Interviewer: What chemical problem does this site on Schistosoma regulator of microtubule dynamics protein 1 pose for a binder? Here are the target and a 64-residue minibinder.

Target sequence: MNAAKKAMEKNPNHANSLTWYGILWDEHNNLKGFLERFKNISELYDIWIRSEKADPNNFITESSLGIWYFIMTDVYRTKPELFKGTKYTGSEFSYESALKHMLKCEELAPMRSVITLAYLAKCYARLGQKDKAKEYGLKVLNYPAHHVEADEAKEEVKELLQTSK

Starting design: MSEEELIRRIERFGREVKKKADRVLRAIEKADGGSDEDEEEASRLFQEFLYWFLKNFAQLLLAQ

Predicted structure:
């Protein structure tokens, strides 16, 4: 907590989101506690919205929003009842919103993140834009990083492109 | 999936969140007063943590 507060003075969107994760994850992780944390997931979104308003050209903020929209749209389309009792009505969730933020992220930091490129491919695939999905998928597969998270993104993209033929 | 297996997965996820969040915090602290490479590393680790966190959080939500 104290380290997160100090980091917040230097990088507030990073520190605020890590503080939120730290508050939510203690030693008492059970099913009831997990569902309560989901009801508070909007705190993360609010942090990133405030950060975007304060600095509209921060690629980490746009990445955070893009990934949030993508994942929450998947969840909403699968089990919309999970959002009962939250502030969300469902009209907020679209793959177009995820794509918008991921495109801005790539514009701000071109070819700097294999995760950004992977989410562009995933967004275009969800939207039925096969040529664009293949374009960004190839950028992911050819990306010159070889760490665990990059390898995972490449495997997801390989699967994505096989099903999009 | 059994309720017992889901609880074990939630507990494992919680331990990994703590471990990965600590790694990102250390990278952010190093980037403060560090090089452009240190800032790039912190940004990469943060984005990768966010991807991992939201993906796995969603998988657990949908497993109920």
């Amino acid at each position: 907590m104290n380290a997160a507060k100090k980091a917040m003075e230097k990088n507030p969107n990073h520190a605020n989101s890590l503080t939120w994760y730290g508050i939510l994850w203690d030693e008492h992780n059970n099913l009831k506690g997990f569902l309560e944390r989901f009801k508070n997931i909007s705190e993360l979104y609010d942090i990133w919205i405030r950060s975007e308003k304060a600095d509209p050209n921060n690629f980490i903020t746009e990445s955070s929003l893009g990934i949030w929209y993508f994942i929450m749209t998947d969840v909403y389309r699968t089990k919309p009842e999970l959002f009962k009792g939250t502030k969300y009505t469902g009209s907020e969730f679209s793959y177009e919103s995820a794509l918008k933020h991921m495109l801005k992220c790539e514009e701000l930091a071109p070819m700097r993140s294999v995760i950004t490129l992977a989410y562009l491919a995933k967004c275009y695939a969800r939207l039925g834009q096969k040529d664009k999905a293949k374009e960004y998928g190839l950028k992911v597969l050819n990306y010159p990083a070889h760490h665990v998270e990059a390898d995972e993104a490449k495997e997801e993209v390989k699967e994505l492109l096989q099903t999009s033929k | 999936m059994s309720e017992e297996e889901l609880i074990r997965r939630i507990e494992r996820f919680g331990r990994e969140v703590k471990k990965k969040a600590d790694r990102v915090l250390r990278a952010i602290e190093k980037a403060d007063g560090g090089s452009d490479e240190d800032e790039e590393e912190a940004s990469r680790l943060f984005q990768e943590f966010l991807y991992w966190f939201l993906k796995n959080f969603a998988q657990l939500l949908l497993a109920q």

Designer: The site is mostly helical and mixes oily side chains with polar and charged ones. A binder has to cover the former without burying the latter unpartnered. This one has two helices, with the second making most of the contacts. All structures and binding effects discussed here are computed predictions rather than measurements.

Interviewer: Take F53L, in the binder's second helix, where the phenylalanine rests against target W20.

Designer: It ranks lower than the start, which remains the running best. Leucine still meets target W20 and adds L24, so lost partners don't explain the result. An aromatic ring may simply fit better.

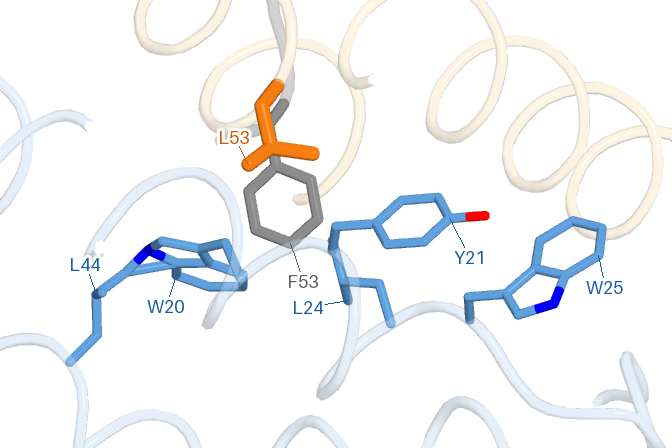
F53L beside target W20 and L24, with the old side chain gray, the new one orange and target residues blue. Throughout, dashed lines are the polar contacts of just the one model drawn; the text follows the consensus of the predictions, so the two can differ.

Interviewer: What about E11Q+L61S? E11, in the first helix, only grazes target N29, while L61, late in the second, lies against target F34 and F38.

Designer: That candidate is a far poorer predicted binder, with no reliable bound arrangement. Serine probably cannot cover the two aromatic rings, though the substitutions aren't separated.

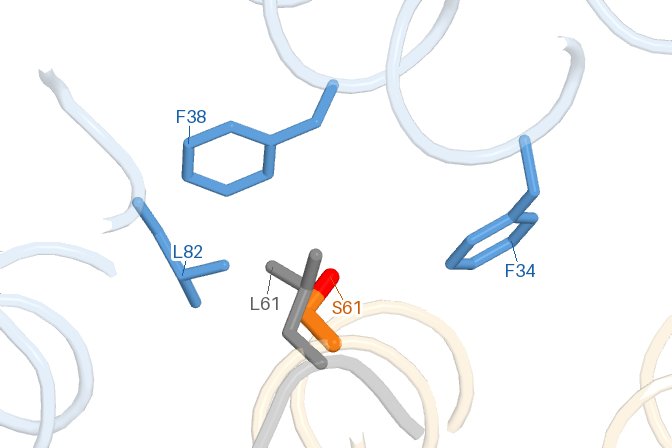
L61S near target F34, F38 and L82.

Interviewer: And E48Q+L62Y? In the second helix, E48 hydrogen-bonds to target H147 and touches I115 and the like-charged E149. L62 nestles against target V75, T78 and K79.

Designer: It comes out far behind in the prediction. The binder can't be placed with confidence, so there are no new contacts to read. Tyrosine may be too bulky or polar there, but E48Q could also contribute.

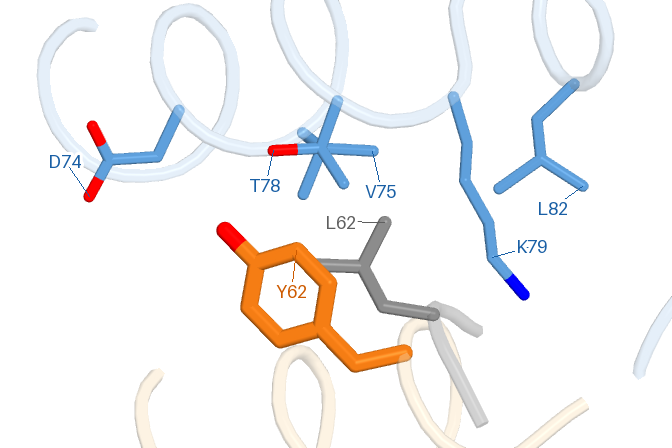
L62Y near target V75, T78 and K79.

Interviewer: E40K+L61V reverses a second-helix charge that pairs with target R112, and shortens the leucine on target F34 and F38. How does it fare?

Designer: The pair is computed to be unfavorable. The salt bridge disappears, and lysine hardly reaches target R112. Valine keeps both phenylalanines and adds target L82. The lost charge pair is a plausible cause, although valine's shape may matter too.

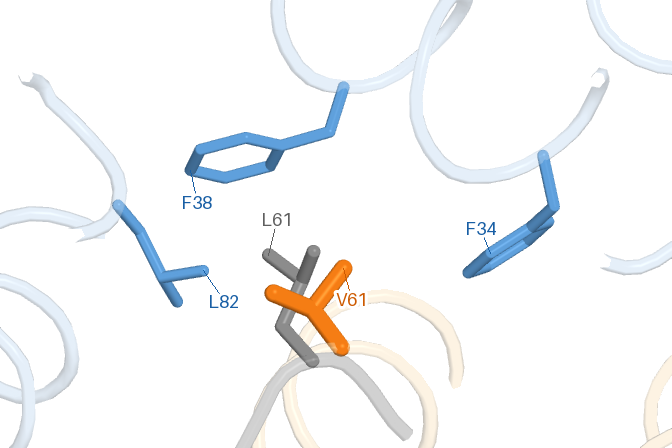
L61V beside target F34, F38 and L82.

Interviewer: How about I28R+L62Y? I28, in the first helix, touches target H14, and L62 sits on target V75, T78 and K79.

Designer: It ranks far lower, without a trustworthy placement. Both candidates containing L62Y behave alike, which casts suspicion on the tyrosine without isolating it.

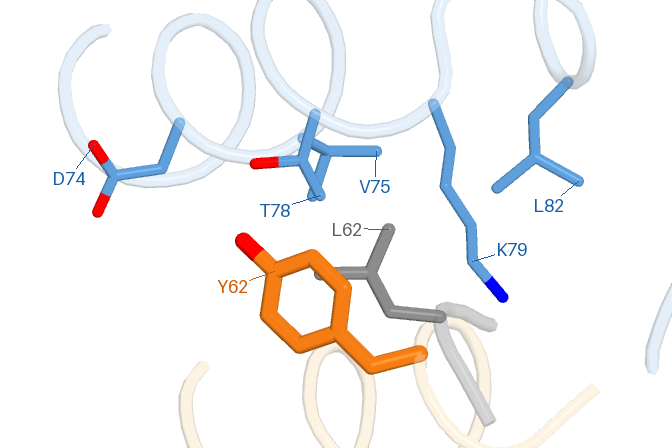
L62Y with target D74, V75, T78, K79 and L82.

Interviewer: What does L62E do alone, at that same patch?

Designer: It is expected to be a much weaker binder, and no dependable complex emerges. Here the effect belongs to one position. Target K79 might seem to invite an acid, but leucine's nonpolar packing apparently matters more.

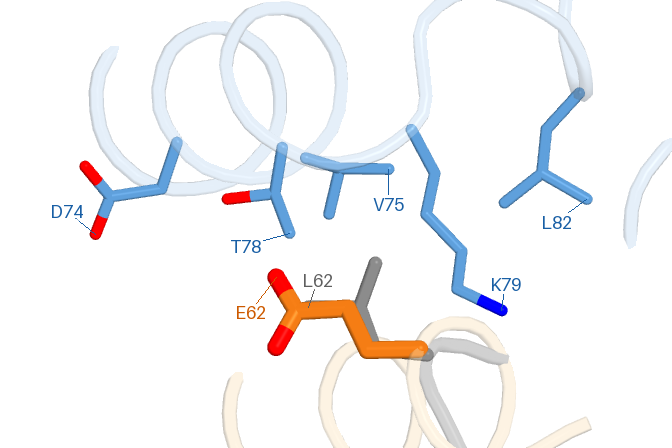
L62E near target V75, T78 and K79.

Interviewer: Consider I7N+I28E, both in the first helix. I7 has no consistent target contact, and I28 leans on target H14.

Designer: This comes out ahead in the prediction and becomes the running best. N7 touches target N30 and hydrogen-bonds to the backbone of L31. E28 finds no steady partner, and binder D32 loses its salt bridge to target K10. The new hydrogen bond may outweigh those losses, but neither substitution can be credited alone.

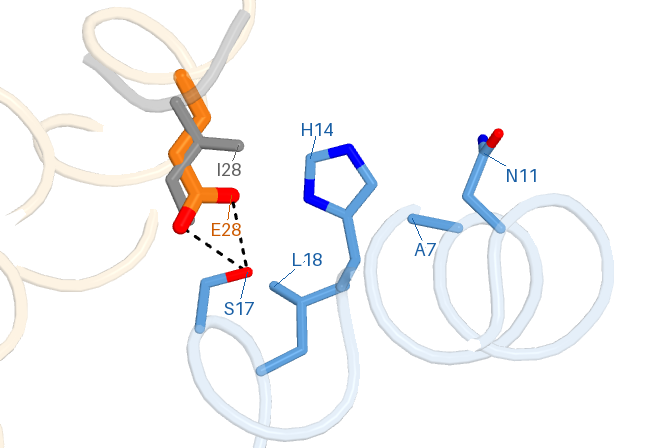
I28E near target N11, H14 and L18.

Interviewer: On that background, what about L6I+L61F? L6, in the first helix, now touches target L31, and L61 still meets target F34 and F38.

Designer: It is computed to be strongly unfavorable. I6 loses its hold on the target, and binder E11 leaves target N29. F61 keeps both aromatic partners and adds target L82. The first-helix losses may be responsible, or the larger ring may fit awkwardly despite its contacts.

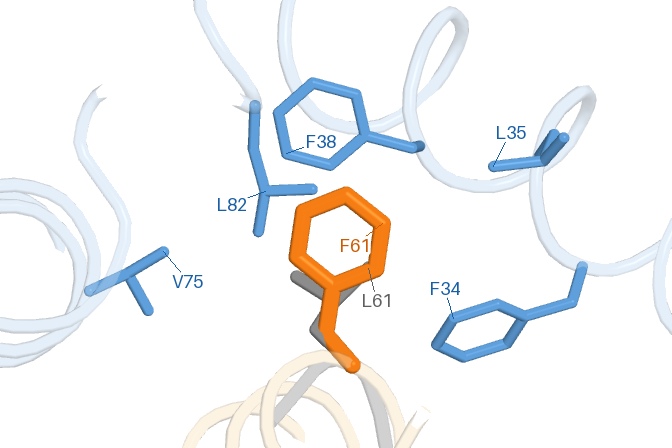
L61F among target F34, F38 and L82.

Interviewer: E48D shortens the acid that hydrogen-bonds to target H147 and lies against E149. What follows?

Designer: It is a better predicted binder, so D48 is carried forward. Aspartate keeps the hydrogen bond and remains near the negative charge of target E149. The shorter chain may sit more comfortably, but the contacts don't clearly explain the gain.

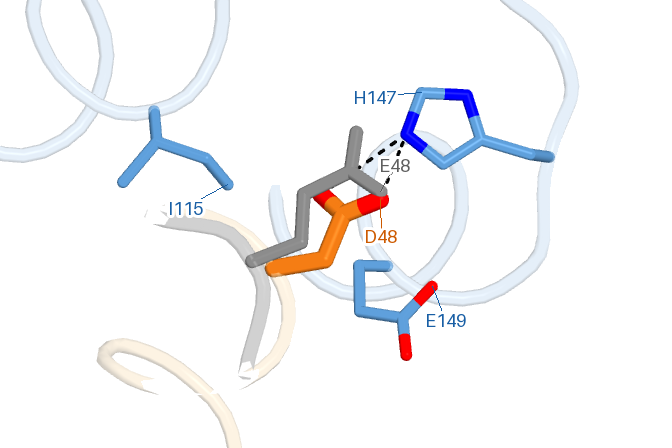
E48D beside target I115, H147 and E149.

Interviewer: And A58L+Q64E? A58, in the second helix, just brushes target I71 and V75. The terminal Q64 touches target L35 and makes a backbone hydrogen bond with K79.

Designer: That ranks far below the running best. L58 does settle against target I71 and V75, but E64 only skims R37 and K79, and first-helix contacts with target N29 and L31 vanish. Added bulk or the altered terminus may shift the whole binder.

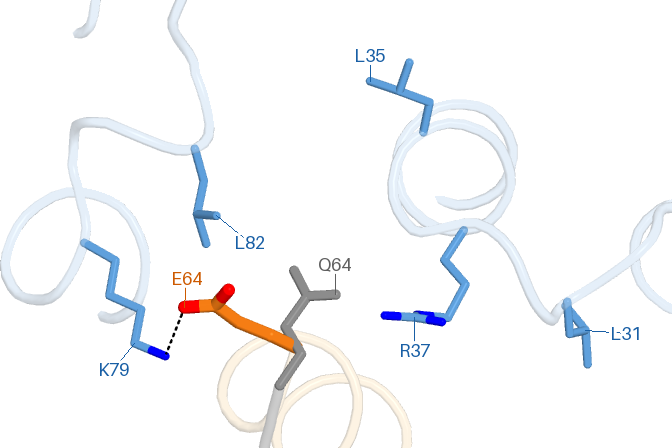
Q64E near target L35, R37 and K79.

Interviewer: What happens with I10F? This first-helix isoleucine is tucked among target N29, N30, L31 and F34.

Designer: The prediction puts it far behind. Phenylalanine meets target R37 instead, while binder L6 loses its packing and N7 its hydrogen bond to target L31. The ring seems too large for the niche, disturbing its neighbors as well.

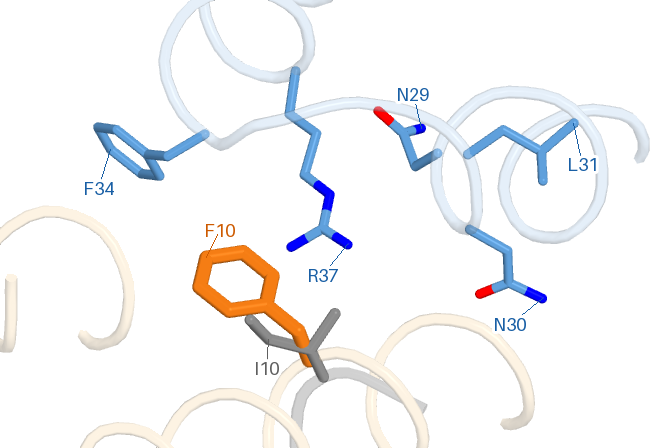
I10F with target N29, N30, L31, F34 and R37.

Interviewer: Take L50V+Y51N, midway along the second helix. L50 touches target L18, S63, S64 and I67. Y51 spreads across target I115, Y119, E149, E152, A153 and E156, hydrogen-bonding to E156 and the A153 backbone.

Designer: The candidate ranks higher and becomes the running best. V50 trades target S63 for W48. N51 keeps target I115 and Y119 and hydrogen-bonds to the latter. Elsewhere, binder K18 gains a salt bridge to target D26, while binder K20 loses one to target E149. The smaller side chains may let the helices seat differently, though their separate contributions are unknown.

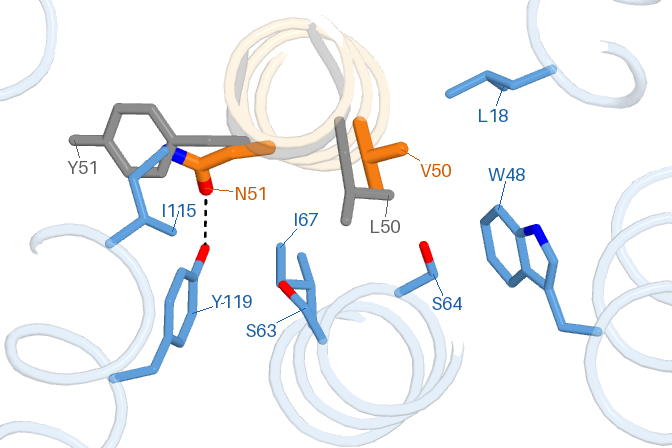
L50V+Y51N among target L18, W48, I67, I115 and Y119.

Interviewer: How about F13N+L60M? F13, in the first helix, lies on target W25, and L60, in the second, on target F34.

Designer: It is expected to be a weaker binder. N13 has no stable partner, M60 merely grazes target R37, and binder I10 loses target F34. Less coverage of the aromatic patch is a likely reason, and either substitution could contribute.

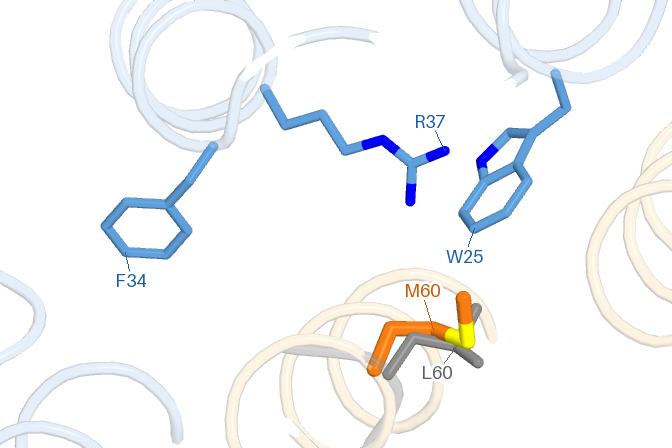
L60M near target W25, F34 and R37.

Interviewer: S43D replaces a second-helix serine that touches target I60. What does the acid do?

Designer: It ranks about level, so serine stays. Aspartate keeps target I60, adds F59 and forms a salt bridge with R112. However, binder I10 and F57 both lose target F34, and binder E3 loses target L31. Local gains and distant losses may cancel.

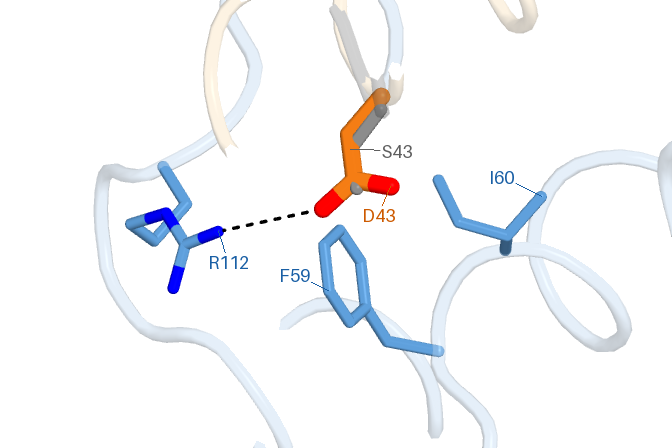
S43D beside target F59, I60 and R112.

Interviewer: And F13Y+F53W? F13 rests on target W25, while F53 now only brushes target I41.

Designer: This one is a poorer predicted binder. W53 gains packing against target I41 and L44, but Y13 leaves W25 and scarcely reaches D26 and R37. Binder K18 also loses its salt bridge to target D26. The enlarged rings may displace the first helix, though neither is isolated.

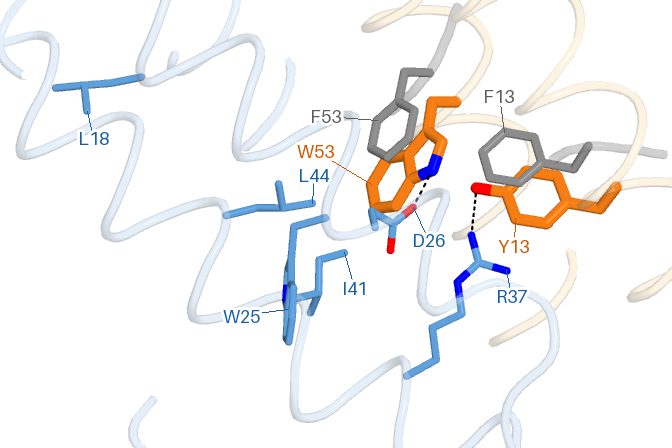
F13Y+F53W with target W25, D26, R37, I41 and L44.

Interviewer: What about K18Y+D48K? K18, in the first helix, pairs with target D26, and D48 sits near the target acids E149 and E152.

Designer: The prediction is essentially unchanged, and the running best stays. Y18 hydrogen-bonds to the backbone of target D26, while K48 forms a salt bridge with target E149. One charge pair is lost and another gained, so the effects may offset.

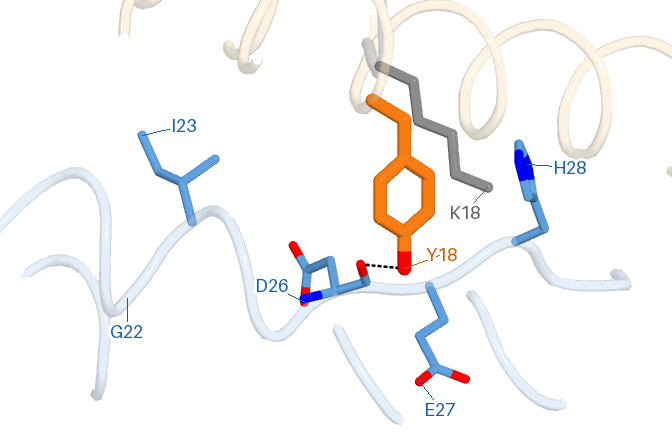
K18Y near target G22, D26 and E27.

Interviewer: Which design is best overall?

Designer: The one carrying I7N+I28E+E48D+L50V+Y51N. It is expected to be a much stronger binder than the start, and its interface is modelled with confidence. In that complex, E28 touches target A15, and N7 no longer shows its earlier contacts.

Final design: MSEEELNRRIERFGREVKKKADRVLRAEEKADGGSDEDEEEASRLFQDFVNWFLKNFAQLLLAQ

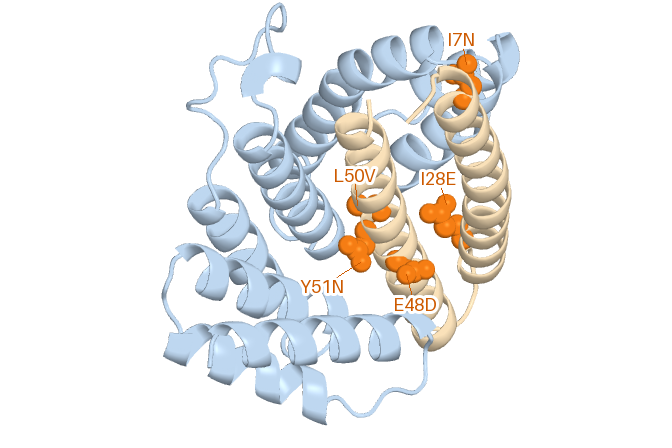
The final complex, with the target pale blue, the binder pale orange and side chains that differ from the start as orange spheres.

Interviewer: So what does this target want from a binder?

Designer: The predictions favor a nonpolar face on the second helix. Binder V50 and L54 cover target W48 and I67, while binder F57, L60 and L61 gather around target F34. L62, against target V75, T78 and K79, appears to need a nonpolar side chain. On the first helix, they favor isoleucine over phenylalanine at position 10 and, less certainly, F13 against target W25.

Polar contacts border that face. Binder Q47 hydrogen-bonds to target S63, S113 and T116, and binder E40, K18 and K55 pair with target R112, D26 and E156, respectively, although none of these is varied alone. Aspartate is preferred to glutamate at binder position 48, and the compact V50 and N51 together to their larger predecessors.

The predictions argue against glutamate at binder position 62, phenylalanine at 10 and leucine at 53. Paired substitutions also suggest avoiding tyrosine at 62, lysine at 40, and serine, valine or phenylalanine at 61. An added contact is not enough, since gains at one spot often come with losses elsewhere on the interface.